Researcher: The target is a bacterial very short patch repair endonuclease: MADKITPSQRSYNMSRIRSKDTKPEMTVRKWLHSQGLRFRLHRGDLPGKPDIVLPRYRTVILVHGCFWHAHEGQPCFKLPASRTEWWQQKLGRNKARDWQQQRALELQGWQVLVVWECELKPIRRESTFERLWNELNYSSLRIAG

The starting design is a 63-residue minibinder: MSILEMLYLIMERLEFIYEYIENRKEASEPGSEEAETLAEILEELEEIMSEVHSLIIEASAMQ

Predicted complex (target, then binder):
Amino acid sequence: MADKITPSQRSYNMSRIRSKDTKPEMTVRKWLHSQGLRFRLHRGDLPGKPDIVLPRYRTVILVHGCFWHAHEGQPCFKLPASRTEWWQQKLGRNKARDWQQQRALELQGWQVLVVWECELKPIRRESTFERLWNELNYSSLRIAG
Amino acid sequence: MSILEMLYLIMERLEFIYEYIENRKEASEPGSEEAETLAEILEELEEIMSEVHSLIIEASAMQ
């Protein structure tokens, strides 16, 4: 049977499926909004097109899923047991890319704050937001001074 | 079998599928319709795997 959906229509449909409110980055965005903190989404002119940018604070927030960014040494991450070497290489490349993005942003004068998916679970969320608030205030004082 | 055990089994299957599709994408002609389709499938798999991983974390915390 011929496929009734064209490649262009299929790409559009897949994009809409990915736009769900349950993403960890949405949790951070909602918190920023509730605090009256102004941010910009997806700056294409910055290394790695980071999701959340706060220009007033010269800060980028990167929201990392624990699996795809390999939150090693934490109970929230388990390296695949089958084809382990393949997965070590795959996740290792992701970590190298993350490091290079962070370094590139820092060389351009940005503070980079990483927030992990596990840090946004309800039991940990308040302490994580307190840390973000403190880091943003530190950045504001450093810039002003 | 527990929900957590089922989630681990689902995740193992997703890991195999992801590796298979990525290897096939790497072997395909860059910019081809096949390569673009495989890239779209990988993006969906990444979101599904993130969701399953999150459920595993939640289920583990309940035990």
């Amino acid at each position: 049977m011929a496929d009734k959906i064209t490649p262009s229509q299929r790409s559009y449909n897949m994009s809409r499926i990915r736009s769900k409110d349950t993403k960890p980055e949405m949790t951070v965005r909602k918190w920023l909004h509730s605090q009256g903190l102004r941010f910009r989404l997806h700056r294409g002119d910055l290394p790695g097109k980071p999701d959340i940018v706060l220009p007033r604070y010269r800060t980028v927030i990167l929201v990392h899923g624990c699996f795809w960014h390999a939150h090693e040494g934490q109970p929230c991450f388990k390296l695949p047991a089958s084809r382990t070497e393949w997965w070590q290489q795959k996740l290792g490349r992701n970590k190298a890319r993350d490091w290079q993005q962070q370094r590139a942003l820092e060389l351009q004068g940005w503070q980079v704050l990483v927030v992990w998916e596990c840090e946004l679970k309800p039991i940990r969320r308040e302490s994580t937001f307190e840390r973000l608030w403190n880091e943003l205030n530190y950045s504001s004082l450093r810039i002003a001074g | 079998m527990s929900i957590l055990e089922m989630l681990y089994l689902i995740m193992e299957r997703l890991e195999f599928i992801y590796e298979y599709i990525e290897n096939r994408k790497e072997a395909s002609e860059p910019g081809s319709e096949e390569a673009e389709t495989l890239a779209e499938i990988l993006e969906e798999l990444e979101e599904i795997m993130s969701e399953v991983h999150s459920l595993i974390i939640e289920a583990s915390a309940m035990q």

How does it sit?

Modeller: All structures and outcomes here come from computation, not experiment. On the binder's first helix, M11 rests against target F67, Y18 nestles among target W68, W86, W87 and K90, and E19 and E22 form salt bridges with basic target residues. On its second helix, M49 meets the same aromatic patch, E46 and S50 hydrogen-bond to target W68, and I57 touches target C76.

Researcher: What comes of E to H at position 12 with E to I at position 36?

Modeller: Predicted binding is improved, making this the incumbent, the design that further substitutions build on. Binder H12 and E15 both gain hydrogen bonds to target S82. Position 36 has no lasting contact before or after, though neither substitution is tested alone.

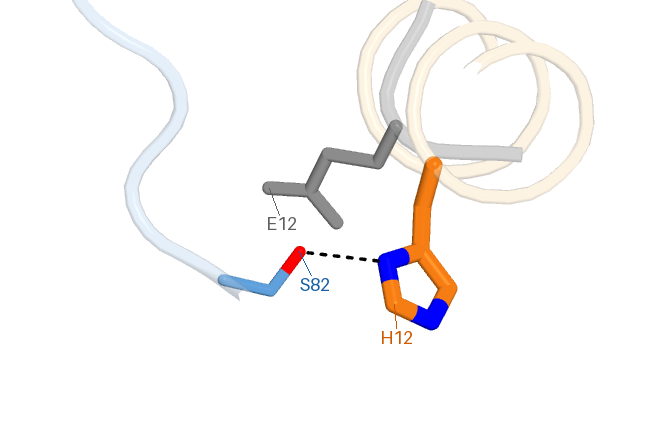
E to H at position 12 near target S82, with the old side chain gray, the new one orange and target residues blue. The close-ups each come from a single predicted structure, whose polar contacts are dashed; some don't hold up in repeat predictions, and the text doesn't count them.

Researcher: And E to Q at position 15 with I to E at position 57?

Modeller: Predicted affinity falls sharply, so both are dropped. Position 15 trades target P80 for W86, and position 57 trades target C76 for K78. Both hydrogen bonds to target S82 disappear, and binder M11 leaves target F67. Either substitution could be responsible.

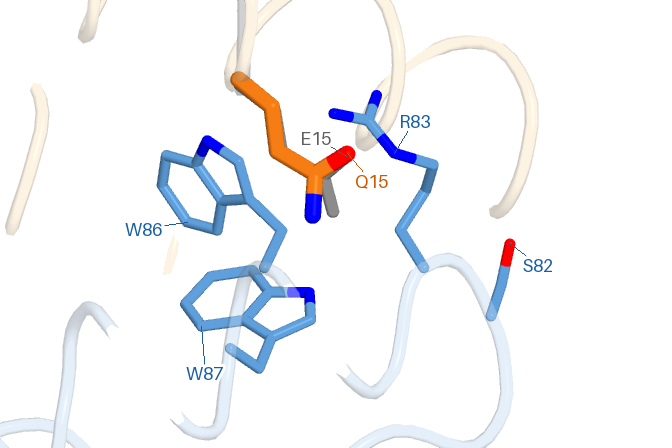
E to Q at position 15 with target S82, R83, W86 and W87, the old binder overlaid on the new pose.

Researcher: What about Y to Q at position 18?

Modeller: That is a much poorer predicted binder, and Y18 stays. The tyrosine packs against three target tryptophans and hydrogen-bonds to target K90, whereas the variant cannot be placed reliably. Glutamine probably lacks the broad surface this patch needs.

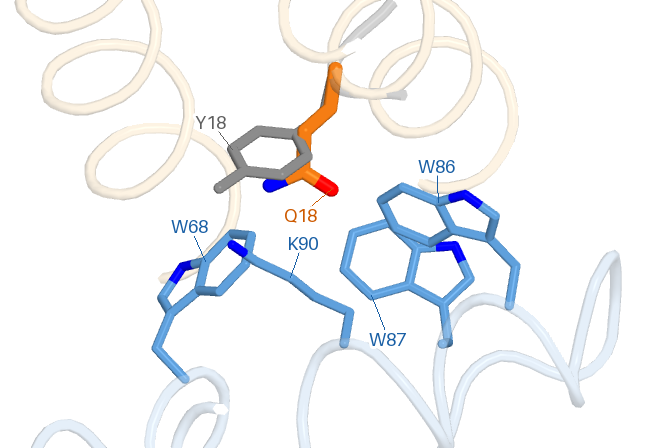
Y to Q at position 18, overlaid on the earlier pose, with target W68, W86, W87 and K90.

Researcher: How does E to L at position 19 fare?

Modeller: Predicted binding is essentially unchanged, so the incumbent stands. Leucine still lies against target R83 and W86 but gives up the salt bridge to R83, suggesting that this charge pair is dispensable.

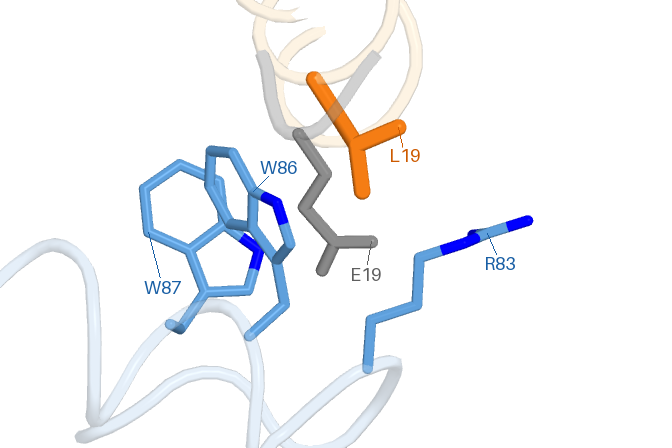
E to L at position 19 beside target R83, W86 and W87.

Researcher: Suppose M to S at position 11 accompanies I to R at position 57?

Modeller: The design is far less likely to bind, by the model, and is set aside. No dependable arrangement emerges. Removing hydrophobic side chains from target F67 and C76 is a plausible cause, but the two effects cannot be separated.

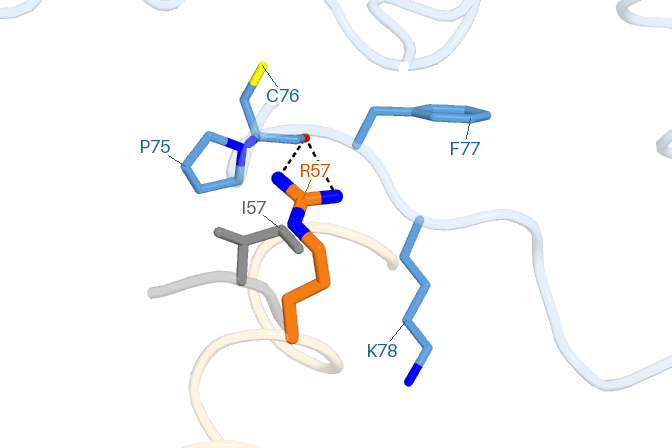
I to R at position 57 beside target P75, C76, F77 and K78.

Researcher: What does E to R at position 15 do?

Modeller: Predicted affinity rises, and R15 joins the incumbent. Glutamate contacts target P80, S82 and W87, while arginine lies along target R83, W86 and W87. Arginine often packs well against aromatic rings, which may offset the nearby positive charge and the loss of binder E19's salt bridge, though the contacts leave the cause uncertain.

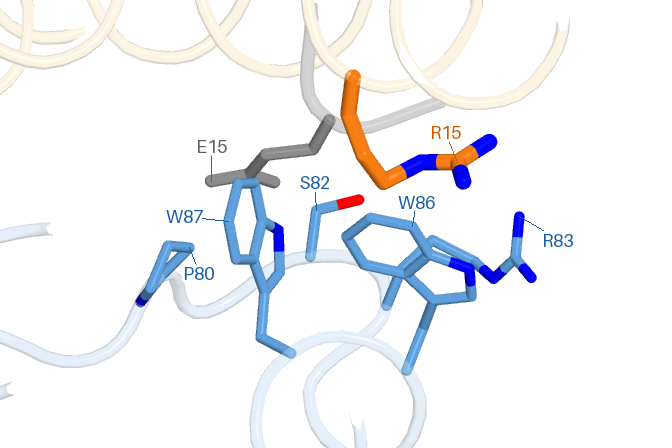
E to R at position 15 among target P80, S82, R83, W86 and W87.

Researcher: And the step from E to D at position 22?

Modeller: It is predicted to be harmless, but brings no clear gain, so E22 remains. The shorter acid preserves the salt bridge to target K90.

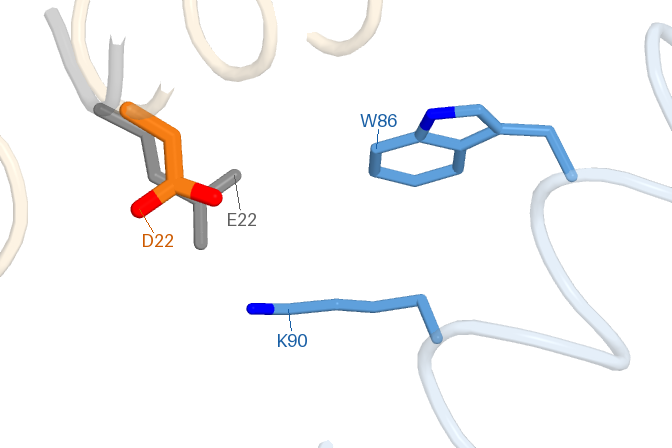
E to D at position 22 near target W86 and K90.

Researcher: How about E to Y at position 22?

Modeller: Predicted binding is greatly reduced, and the incumbent holds. The variant's placement is uncertain, but a bulky neutral ring cannot reproduce the salt bridge to target K90.

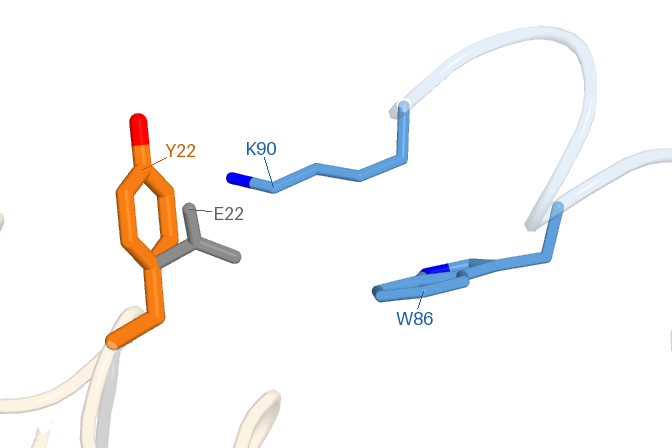
E to Y at position 22, overlaid on the earlier pose, with target W86 and K90.

Researcher: And E to N at position 22?

Modeller: This too is a far poorer predicted binder, with no trustworthy pose, and is discarded. Asparagine is about the size of the tolerated aspartate, so the negative charge facing target K90 appears to be what matters.

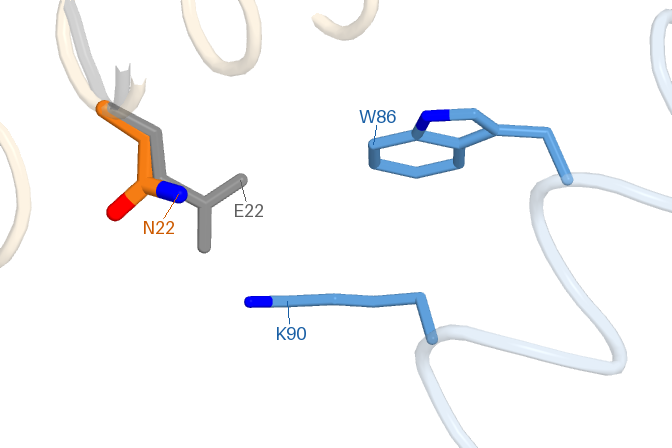
E to N at position 22, overlaid on the earlier pose, with target W86 and K90.

Researcher: What follows from R to K at position 15 plus E to K at position 19?

Modeller: The pair is predicted to be very harmful and is not kept. Binder R15 and E19 both touch target W86, while the variant finds no convincing fit. Extra positive charge near target R83 may be repulsive, but neither lysine can be blamed individually.

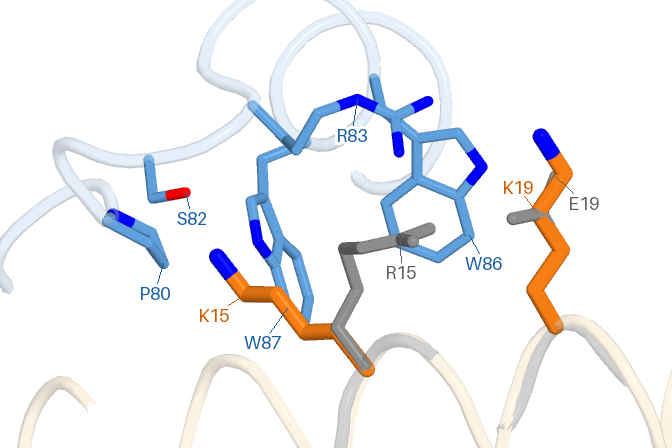
R to K at position 15 and E to K at position 19, overlaid on the earlier pose, with target P80, S82, R83, W86 and W87.

Researcher: What about Y to E at position 8?

Modeller: It gives a better predicted binder, the new incumbent. Tyrosine only grazes target K78, whereas glutamate sits against target A81 and hydrogen-bonds to its backbone. Binder M11 also gains contact with target P80, so the first helix seems better seated on this loop.

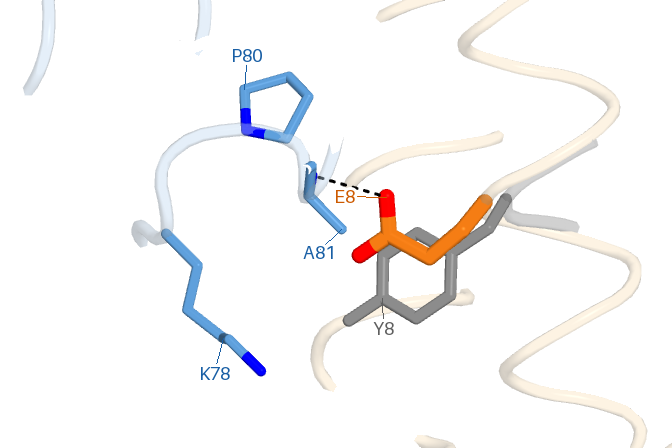
Y to E at position 8 beside target K78, P80 and A81.

Researcher: On the second helix, how does E to V at position 33 do?

Modeller: Predicted affinity stays about level, and E33 is retained. Packing against target P7 gives way to a glancing contact with target R10, suggesting that little depends on it.

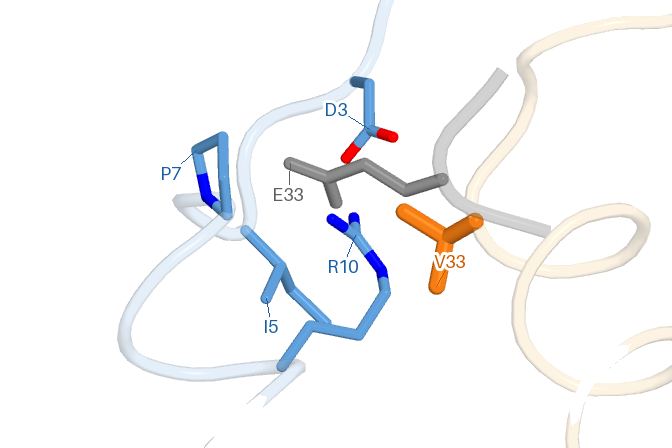
E to V at position 33 near target D3, I5, P7 and R10.

Researcher: And E to A at position 46?

Modeller: The substitution is predicted to be harmless, though it is not adopted. Alanine still touches target W68, and the hydrogen bond survives, presumably because it uses the binder's backbone.

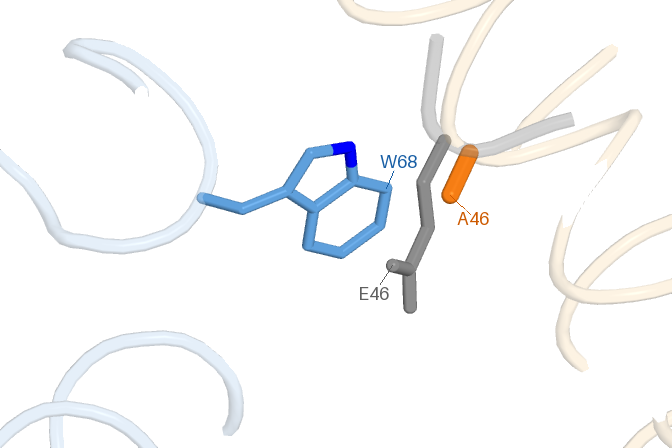
E to A at position 46 beside target W68.

Researcher: What if E to D at position 46 comes with H to Y at position 53?

Modeller: Predicted affinity falls steeply, so neither is kept. Binder H53 fits against target F67 and F77 and hydrogen-bonds to the backbone of target K78. Tyrosine might crowd that site, or aspartate might weaken the binder's helix, but without a reliable structure both are conjecture.

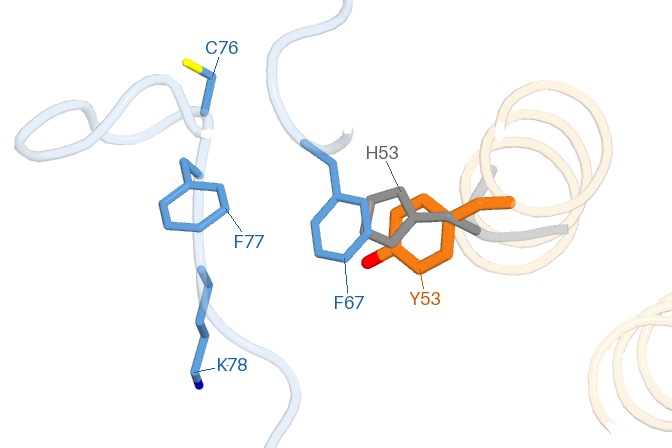
H to Y at position 53 among target F67, C76, F77 and K78.

Researcher: How does E to W at position 19 turn out?

Modeller: Predicted binding is reduced, and E19 stays. Tryptophan packs against target R83 and W86 but lacks glutamate's hydrogen bond to W86. The binder shifts, gaining some contacts while its E8 and M11 lose target A81 and P80. The large ring probably forces that rearrangement.

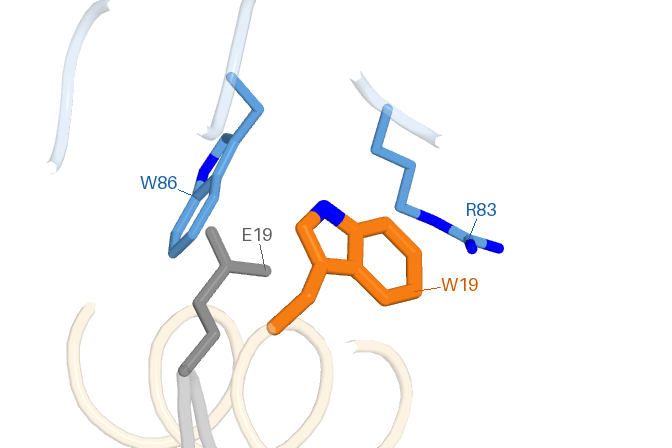
E to W at position 19 beside target R83 and W86.

Researcher: And R to S at position 15?

Modeller: Predicted binding is about the same, leaving the incumbent in place. Serine keeps contact with target W86 and W87 and hydrogen-bonds to target R83, which regains its salt bridge with binder E19. These gains may compensate for the smaller side chain.

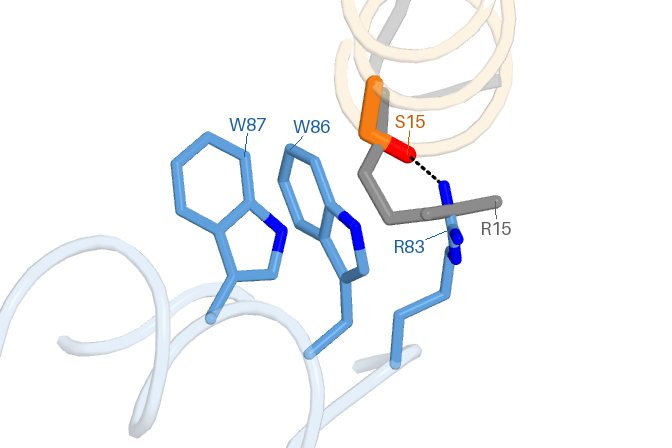
R to S at position 15 beside target R83, W86 and W87.

Researcher: Which design is best overall?

Modeller: The one carrying Y to E at position 8, E to H at position 12, E to R at position 15 and E to I at position 36. It is a far better predicted binder than the start, with a confidently modelled interface: MSILEMLELIMHRLRFIYEYIENRKEASEPGSEEAITLAEILEELEEIMSEVHSLIIEASAMQ

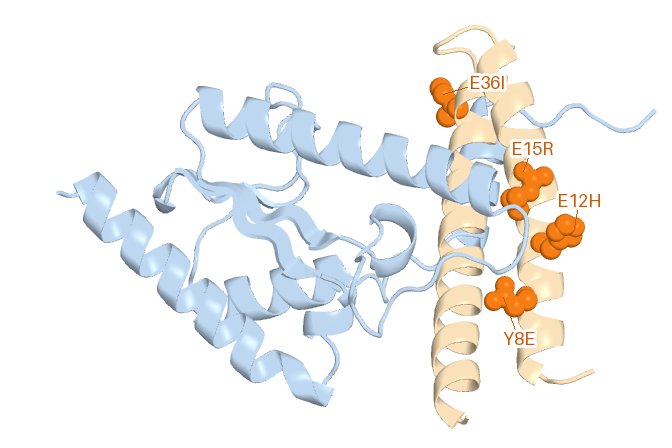
The whole final complex, with the target pale blue, the binder pale orange and side chains that differ from the start as orange spheres.

Researcher: What does this target want from a binder?

Modeller: The predictions favor an aromatic side chain at binder position 18 against the target's tryptophans, an acid at 22 facing target K90, and glutamate at 8 reaching the backbone of target A81. Arginine and serine serve comparably at 15, while 19 tolerates leucine, 33 valine and 46 alanine.

The favored design also has hydrophobic M11, M49 and I57 against the target's aromatic patch and adjoining loop, with binder H12 and H53 hydrogen-bonding to that loop, although their individual contributions are untested.

The predictions disfavor glutamine at 18, neutral replacements at 22 and tryptophan at 19. They also argue against paired lysines at 15 and 19 and, from combined substitutions only, a charged side chain at 57.